# Redesigning a minibinder against a Nocardia RelE/ParE family toxin

The target is a type II toxin-antitoxin system RelE/ParE family toxin from Nocardia.

Target sequence: MRLEFAKAELRSLWESEAFRINGLAPETVTAFRRKVQLLEAASSEMELRNFRSLNLEKLKGDRQGQYSIRLTRKWRLILQFETDDIGRTVLILELCDYH

Starting binder: SRLRRRRRRLRRRLKRLKRQYKDLQEWLQDNDDDDGNDSKILKRLIKYLKARIKELEAELEEVEEELERERQ

Co-folded model of the target and the binder:
Amino acid sequence: MRLEFAKAELRSLWESEAFRINGLAPETVTAFRRKVQLLEAASSEMELRNFRSLNLEKLKGDRQGQYSIRLTRKWRLILQFETDDIGRTVLILELCDYH
Amino acid sequence: SRLRRRRRRLRRRLKRLKRQYKDLQEWLQDNDDDDGNDSKILKRLIKYLKARIKELEAELEEVEEELERERQ
Repeated sequence: MRLEFAKAELRSLWESEAFRINGLAPETVTAFRRKVQLLEAASSEMELRNFRSLNLEKLKGDRQGQYSIRLTRKWRLILQFETDDIGRTVLILELCDYH
Repeated sequence: SRLRRRRRRLRRRLKRLKRQYKDLQEWLQDNDDDDGNDSKILKRLIKYLKARIKELEAELEEVEEELERERQ
């Protein structure tokens, strides 16, 4: 699927090996890169649902229509899926911690 | 020049794909479910990336040969 990023900071983290976000541990950066690559390479949402360690989860309430995937014990990535004339796009919205 | 810009883009792309290939190999190695869906998907992606890297290496070789010919 095509990747889009709602925040320039997340795009920079994906595109640059040297880029760092303050307070983000190396293991979380590794998980981000692994799982964003999987999102790019996946042919469908069904393939992502079958990837058990991704923990793809549909969100409710104020985030209805959004999804999360687990990066680490403390961090999730919030997603949205869109379909247009070119195909399917995954929009990477934000990185959330568990507090 | 156009060829030098293309060489730079190909090198950057190759560096990124090689990092991604390494990351997927490590993920597959860390994955406990060797015959599960996760492992099957990772193996497919690794195979795809390996083929893509070979294609880009061949393109880069062609660009480097063209640049060498321009110097003569």

All structures and effects on binding described here are computed, not measured.

## Candidate 1

Changing Arg16 to Tyr, Arg19 to His, Leu42 to Phe and Arg44 to Ser drops predicted affinity far below the starting design's. No reliable complex is found. The binder's Arg19 and Arg44, one on each helix, had formed salt bridges with the target's Glu17 and Glu47, so losing their charges may contribute.

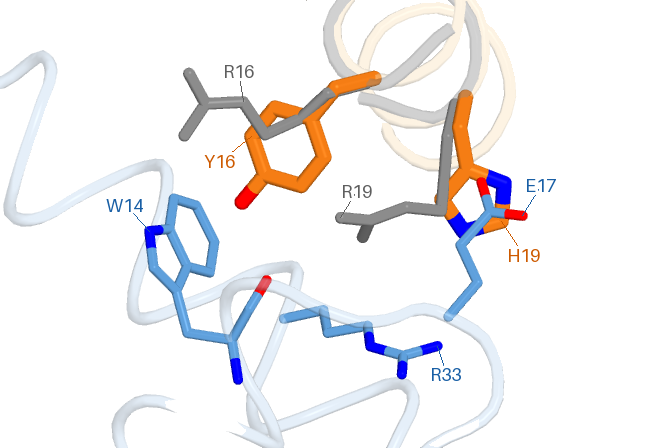
Arg16 to Tyr and Arg19 to His, overlaid on the earlier pose near Trp14, Glu17 and Arg33, with old side chains gray, new ones orange and target residues blue. Dashes in these pictures mark polar contacts in a single prediction; the text follows the consensus of the predictions, so the two can differ.

## Candidate 2

Leu45 to Ile is predicted to improve binding. Either side chain rests against the target's Ala41 from the second helix, but the binder's Asp23 now hydrogen-bonds to the target's Gln37. Isoleucine's different shape may seat the helices better, though the local contact does not explain the gain. This becomes the running best.

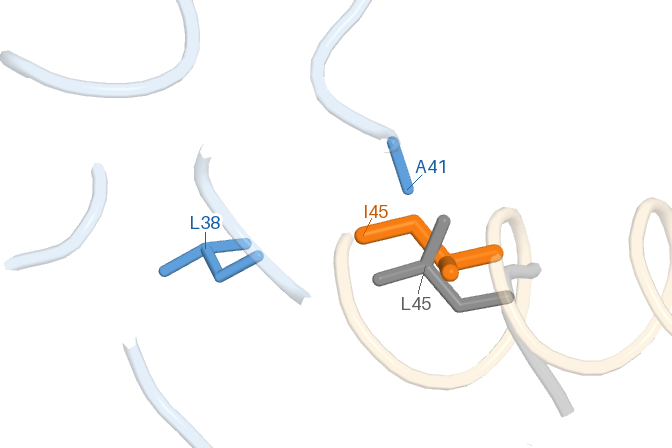
Leu45 to Ile beside the target's Leu38 and Ala41.

## Candidate 3

With Arg19 to Ile, Leu24 to Ala and Asp38 to Glu, the predicted interaction is far weaker than that of the running best. The binder finds no convincing placement. Its Asp38 had hydrogen-bonded to the target's Arg52 backbone and Ser53, a geometry that a longer acid may miss, and Ile19 cannot keep the salt bridge to the target's Glu17.

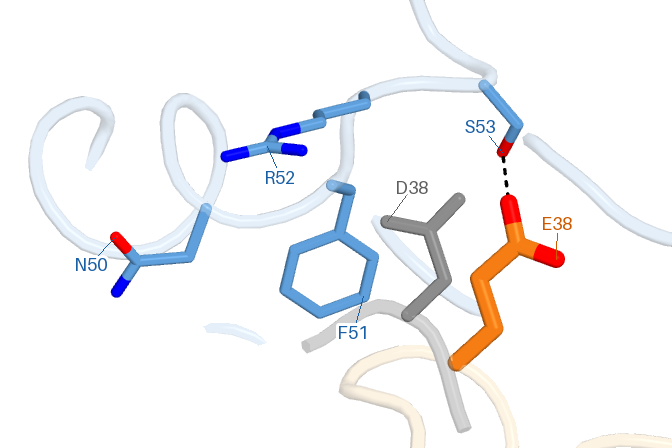
Asp38 to Glu near the target's Phe51, Arg52 and Ser53.

## Candidate 4

Carrying Gln20 to Met, Leu24 to Ile and Ile41 to Leu, the modelled complex appears much less stable. Its arrangement is uncertain. The binder's Gln20 had lain against the target's Gln37, and its Ile41 against Glu47, Asn50 and Phe51, but those contacts do not reveal why such mild changes cost so much.

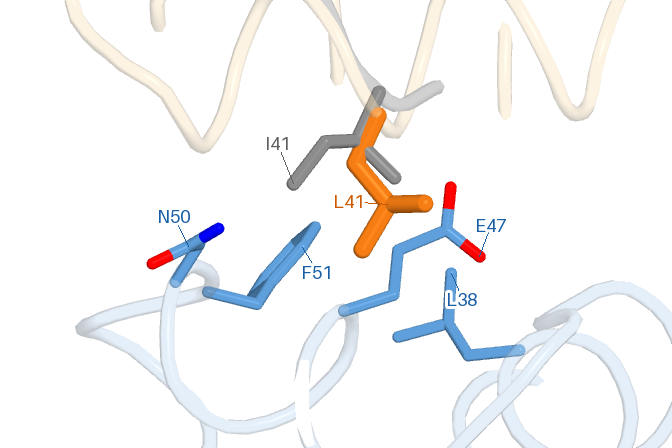
Ile41 to Leu near the target's Glu47, Asn50 and Phe51.

## Candidate 5

With Arg19 to Thr, Gln20 to Arg, Asp23 to Gly and Ile41 to Val, computed affinity stays about level. Arg20 takes over the salt bridge to the target's Glu17 and reaches Trp14. Gly23 gives up bonds to the target's Arg33 and Gln37 for a backbone hydrogen bond to Arg34, while Val41 loses touch with Asn50. Gains and losses seem to cancel, and the running best stands.

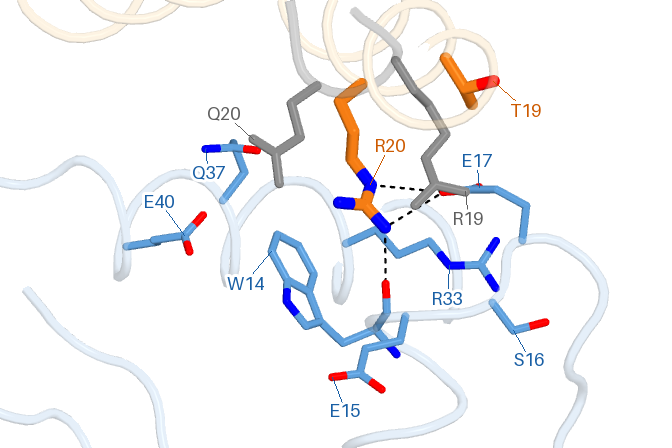
Gln20 to Arg and Arg19 to Thr near the target's Trp14, Glu17, Arg33 and Gln37.

## Candidate 6

Trp27 to Gln, Asp38 to Val and Ile45 to Val are expected to impair binding severely. No dependable pose emerges. The binder's Trp27 had covered the target's Arg34, Lys35, Leu38 and Phe51. Glutamine offers much less nonpolar surface, and Val38 has no side-chain hydrogen-bond acceptor, so two anchors may be going at once.

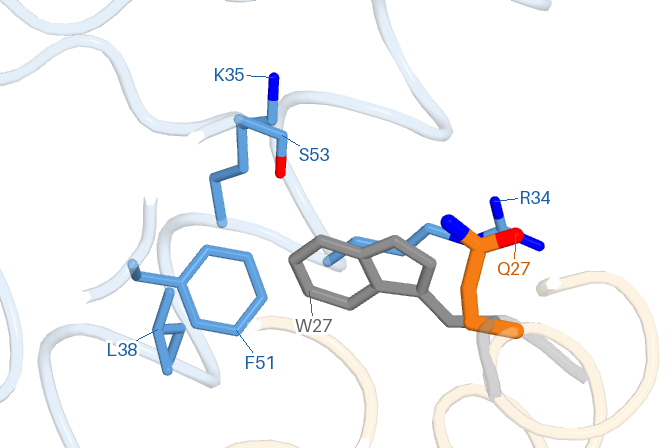
Trp27 to Gln, overlaid on the earlier pose near the target's Arg34, Lys35, Leu38 and Phe51.

## Candidate 7

With Arg13 to Glu, Gln20 to Phe and Arg44 to Phe, the binder is predicted to hold the target far more weakly. The model cannot place it with certainty. Arg13 had no lasting contact, but Arg44 had bonded to the target's Glu47 and Ala41 backbone, which a phenyl ring cannot do. Which change matters most is unresolved.

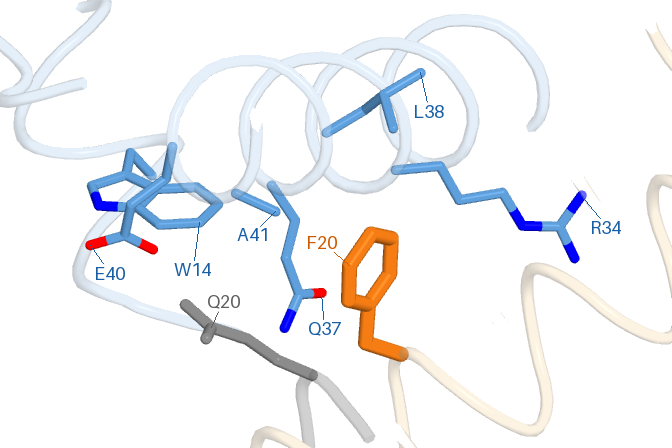
Gln20 to Phe near the target's Trp14, Gln37 and Leu38.

## Candidate 8

After Asp23 to Ser, Leu24 to Ala and Arg44 to Tyr, the predicted complex appears far less stable. It has no well-defined geometry. The changes remove the charges that paired with the target's Arg33 and Glu47, perhaps with nothing to compensate; the binder's Leu24 had only grazed the target's Gln37.

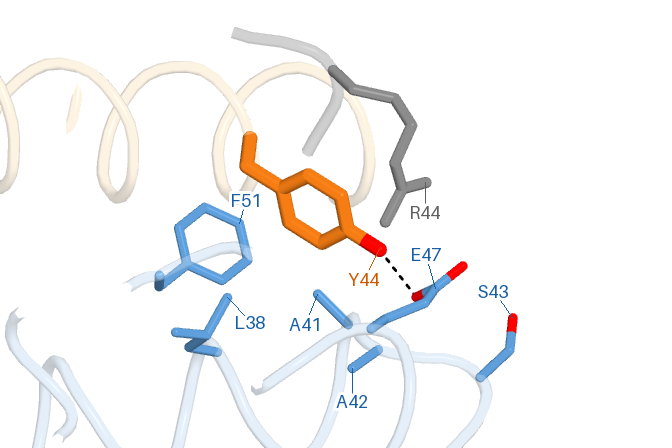
Arg44 to Tyr near the target's Ala41, Glu47 and Phe51.

## Candidate 9

With Arg16 to Asn, Glu26 to Gln, Trp27 to Lys and Asp38 to Trp, predicted affinity sinks far below the running best. The docking is unreliable. Arg16 and Glu26 had contributed little contact, so I suspect the other two: Lys27 would bring positive charge toward the target's Arg34 and Lys35, and Trp38 puts bulk where a small acid made hydrogen bonds.

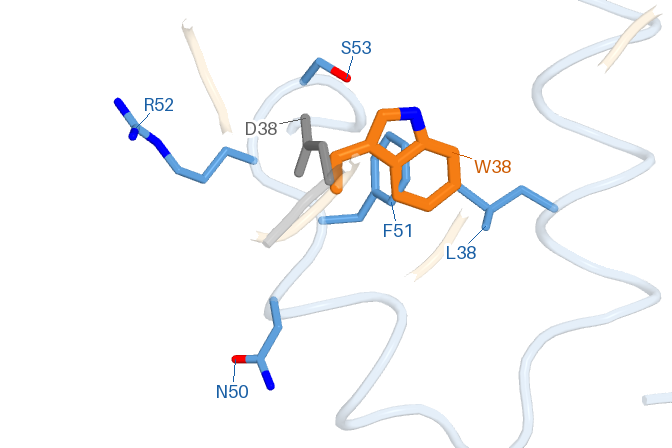
Asp38 to Trp, overlaid on the earlier pose near the target's Phe51, Arg52 and Ser53.

## Candidate 10

Arg19 to Ala, Gln20 to Phe, Leu24 to Gln and Ile45 to Val are predicted to weaken binding sharply. No trustworthy complex results. Ala19 cannot pair with the target's Glu17, and no new cation replaces it, while Val45 offers the target's Ala41 less surface. Either could contribute.

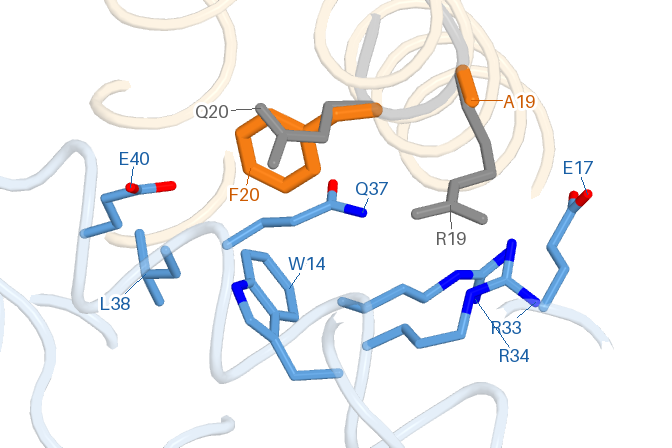
Gln20 to Phe and Arg19 to Ala, overlaid on the earlier pose near the target's Glu17, Arg33 and Gln37.

## Candidate 11

Carrying Arg16 to Tyr, Asp23 to Ser, Asp38 to Asn and Leu42 to Phe, the binder forms a much weaker predicted interaction. Its position is left unsettled. Asn38 keeps the size of aspartate but trades an acceptor oxygen for a donor, which may suit the target's Arg52 and Ser53 backbone poorly. Phe42 might also crowd the target's Phe51.

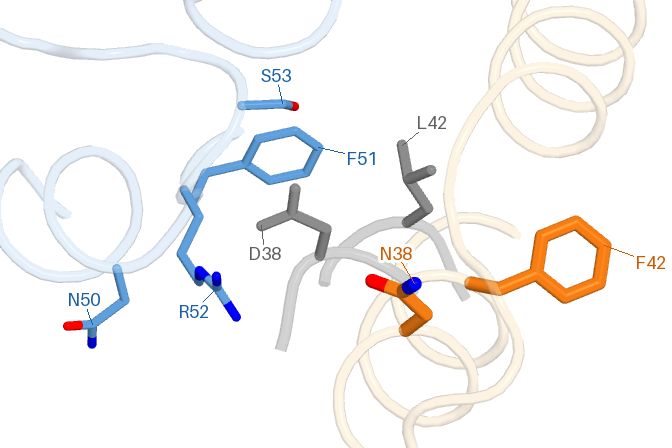
Asp38 to Asn and Leu42 to Phe, overlaid on the earlier pose near the target's Phe51, Arg52 and Ser53.

## Candidate 12

With Gln20 to Phe, Asp23 to Glu, Leu24 to Ile and Asn37 to Thr, the modelled complex appears more stable. The binder shifts: Phe20 lies across the target's Gln37 and Leu38, Glu23 forms a salt bridge with Arg34, and Ile24 and Thr37 make only glancing contact. The binder's Arg16 gains hydrogen bonds to the target's Trp14 and Gln37, while its Trp27 and Asp30 let go of Arg34.

Phe20 and Ile24 both appeared in poorer candidates, so the combination seems to matter. All four changes carry forward.

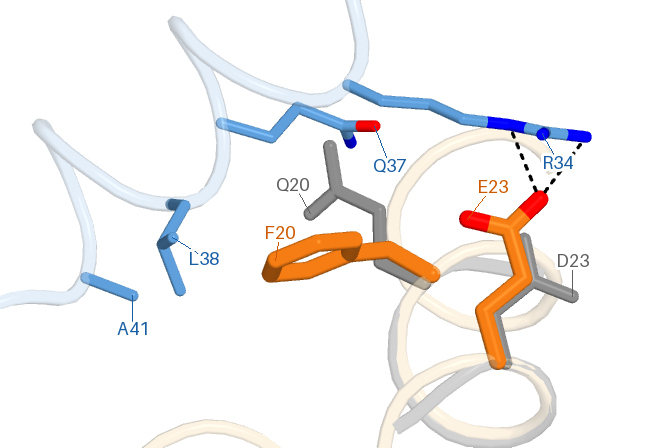
Gln20 to Phe and Asp23 to Glu near the target's Arg34, Gln37 and Leu38, with the old binder overlaid on the new pose.

## Candidate 13

With Arg16 to Phe, Glu23 to Ser, Arg44 to Tyr and Tyr48 to Trp, computed affinity falls steeply. No credible pose remains. The first three changes remove the charged groups bonding to the target's Trp14 backbone, Arg34 and Glu47, and Trp48 enlarges the ring against the target's Ala41. The combined polar loss may be too much.

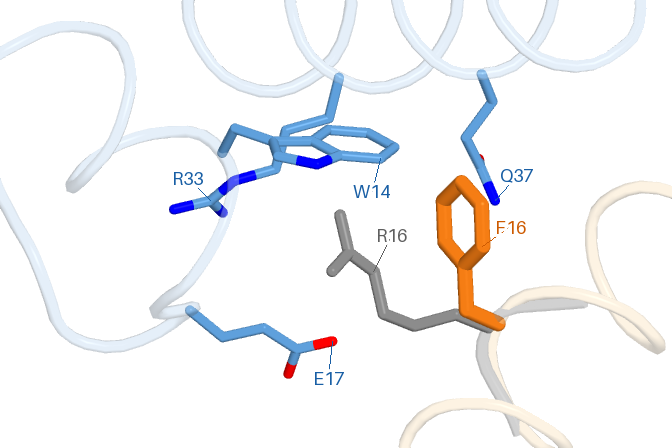
Arg16 to Phe, overlaid on the earlier pose near the target's Trp14, Arg33 and Gln37.

## Candidate 14

Thr37 to Glu, Arg44 to Phe and Leu49 to Gln are expected to improve binding. The pose moves again. Glu37 hydrogen-bonds to the target's Arg52 backbone and Ser53, the role the binder's Asp38 held at the start. Phe44 trades its predecessor's salt bridge for broad packing against the target's Leu38, Ala41, Ala42, Glu47 and Phe51. Gln49 hydrogen-bonds to the target's Gln37, where leucine had no steady contact.

Phe44 was also in candidate 7, so its value probably depends on its company. All three changes join the running best.

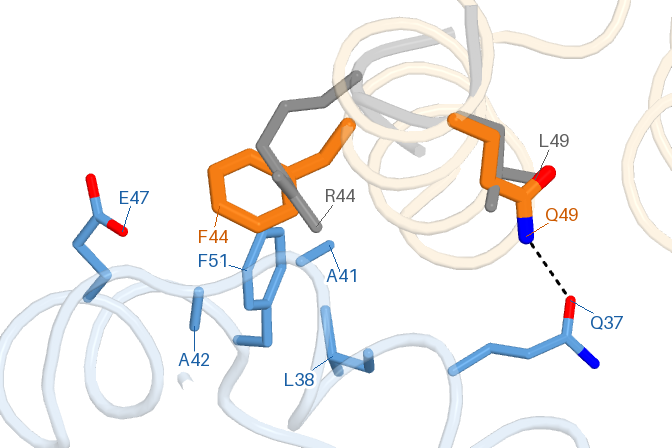
Arg44 to Phe and Leu49 to Gln near the target's Gln37, Leu38, Ala41 and Phe51, with the old binder overlaid on the new pose.

## Candidate 15

With Lys40 to Val, Leu42 to Asp and Phe44 to Met, the predicted interaction is far weaker than that of the running best. Met44 no longer reaches the target's Ala41 or Glu47, and Val40, like the lysine, only brushes Phe51. Asp42 swaps packing on the target's Arg34 for a salt bridge, and the binder's Asp38 joins in. These ion pairs apparently cannot repay the lost nonpolar contact.

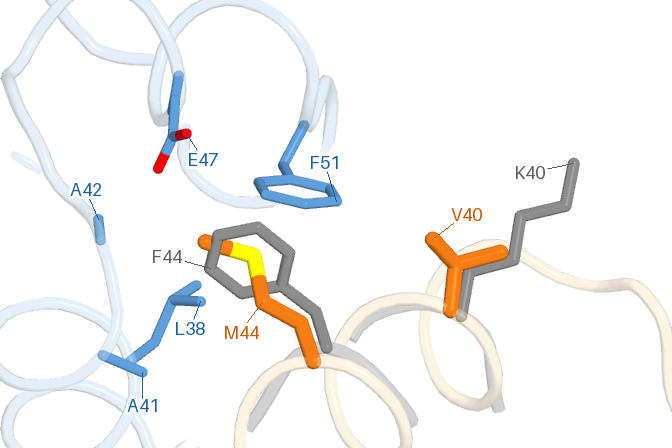
Phe44 to Met and Lys40 to Val near the target's Leu38, Ala41, Glu47 and Phe51.

## Candidate 16

Carrying Glu37 to Gly, Lys40 to Leu and Tyr48 to Leu, the computed complex appears much less stable. The binder cannot be placed reliably. Glycine removes the carboxylate holding the target's Arg52 and Ser53 and may loosen the helix, while Leu48 lacks the ring that covered the target's Glu40 and Ala41.

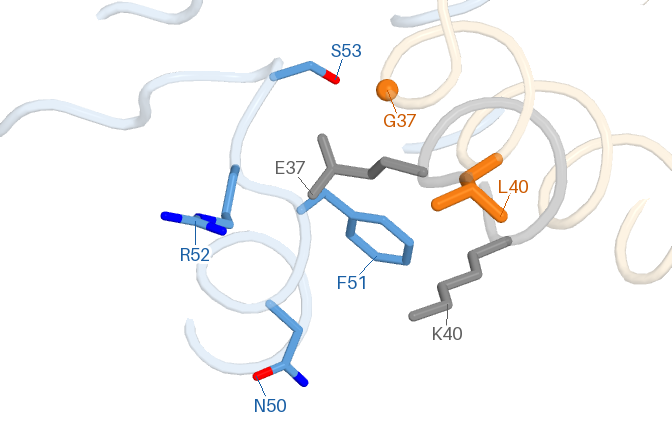
Glu37 to Gly and Lys40 to Leu near the target's Phe51, Arg52 and Ser53.

## Candidate 17

With Arg16 to Ser, Ile24 to Phe, Lys40 to Gln and Phe44 to Tyr, predicted affinity drops well below the running best. Tyr44 keeps most of the ring's packing and hydrogen-bonds to the target's Glu47, and Gln40 stays peripheral. However, Ser16 leaves the target's Trp14 and Glu15, and Phe24 meets Gln37 instead of Arg34. The binder's Phe20 loses Trp14 and its Gln49 loses its hydrogen bond, suggesting trouble around the first helix.

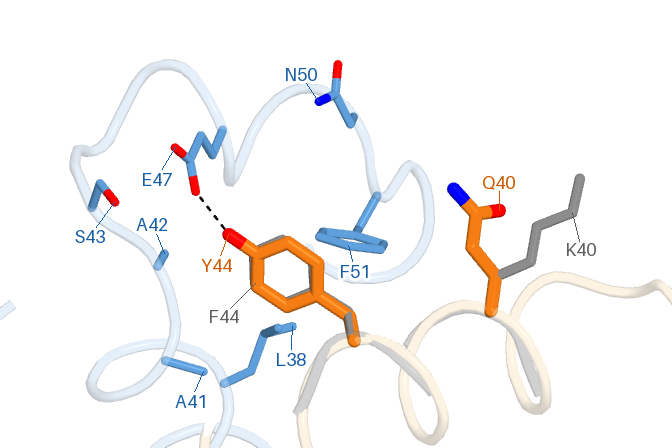
Phe44 to Tyr and Lys40 to Gln near the target's Leu38, Glu47 and Phe51.

## Candidate 18

Arg16 to Lys, Arg19 to Asn and Gln49 to Tyr are predicted to impair binding greatly. Lys16 hydrogen-bonds to the target's Trp14 backbone but leaves Glu15, and Tyr49 rests on the target's Gln37 while bonding to Glu40. Short, neutral Asn19 loses the target's Glu17 altogether, a plausible cost with no substitute salt bridge.

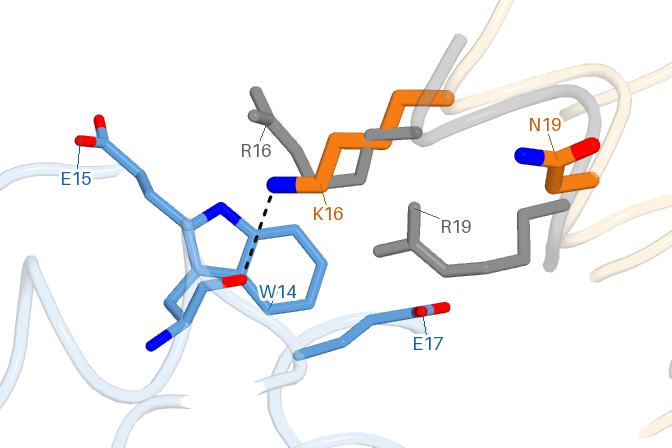
Arg16 to Lys and Arg19 to Asn near the target's Trp14, Glu15 and Glu17.

## Candidate 19

With Arg16 to Trp, Phe20 to Trp, Lys40 to Asp and Phe44 to Met, the predicted interaction is far weaker. No clear binding mode survives. Two indoles may crowd the target's Trp14, and Met44 again removes the ring beside the target's Leu38 and Phe51.

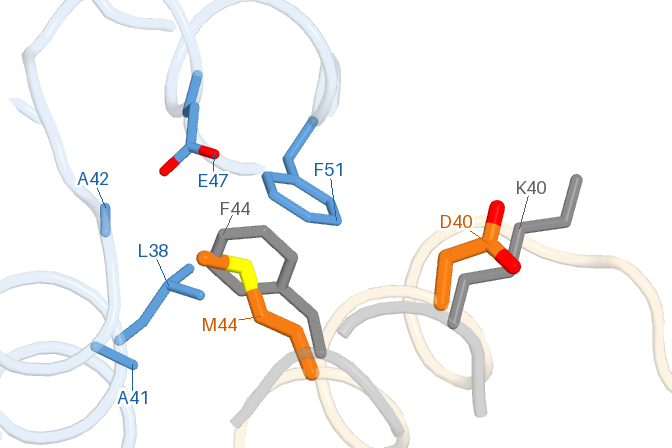
Phe44 to Met and Lys40 to Asp near the target's Leu38, Glu47 and Phe51.

## What the predictions favor

The overall best is candidate 14, which builds on the changes from candidates 2 and 12. It is predicted to bind far better than the starting design, with a confidently modelled interface.

Final binder: SRLRRRRRRLRRRLKRLKRFYKEIQEWLQDNDDDDGEDSKILKFIIKYQKARIKELEAELEEVEEELERERQ

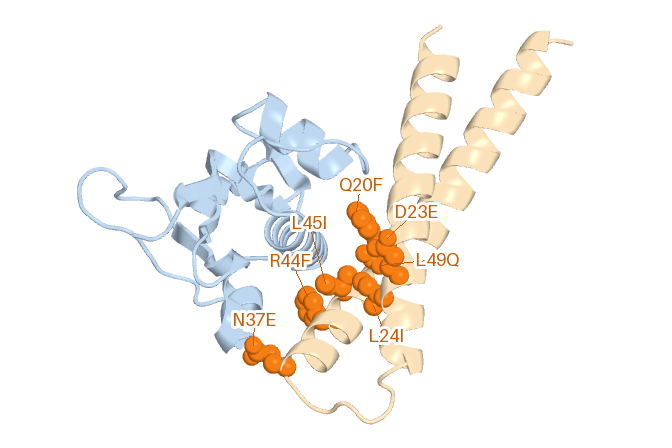
The final complex, with the target pale blue, the binder pale orange and changed side chains as orange spheres.

The predictions favor a nonpolar center on the binder's second helix: Phe44, Ile41 and Ile45 around the target's Leu38, Ala41 and Phe51, with Tyr48 over Glu40 and Ala41. Alongside it, the binder's Phe20 covers the target's Trp14 and Gln37, and its Ile24 and Leu42 lie along Arg34.

Around that center, they favor well-placed polar groups. Every running best presents a carboxylate to the target's Arg52 backbone and Ser53, finally from Glu37, and a cation to Glu17, from Arg19. The binder's Gln49 hydrogen-bonds to the target's Gln37, and its long Arg16 reaches Trp14 and Glu15.

They disfavor removing that acid or cation without replacement, shrinking the central side chains, and trading packing for extra salt bridges. Only Leu45 to Ile was tested alone, so the other preferences are inferences from combinations and may depend on the pose.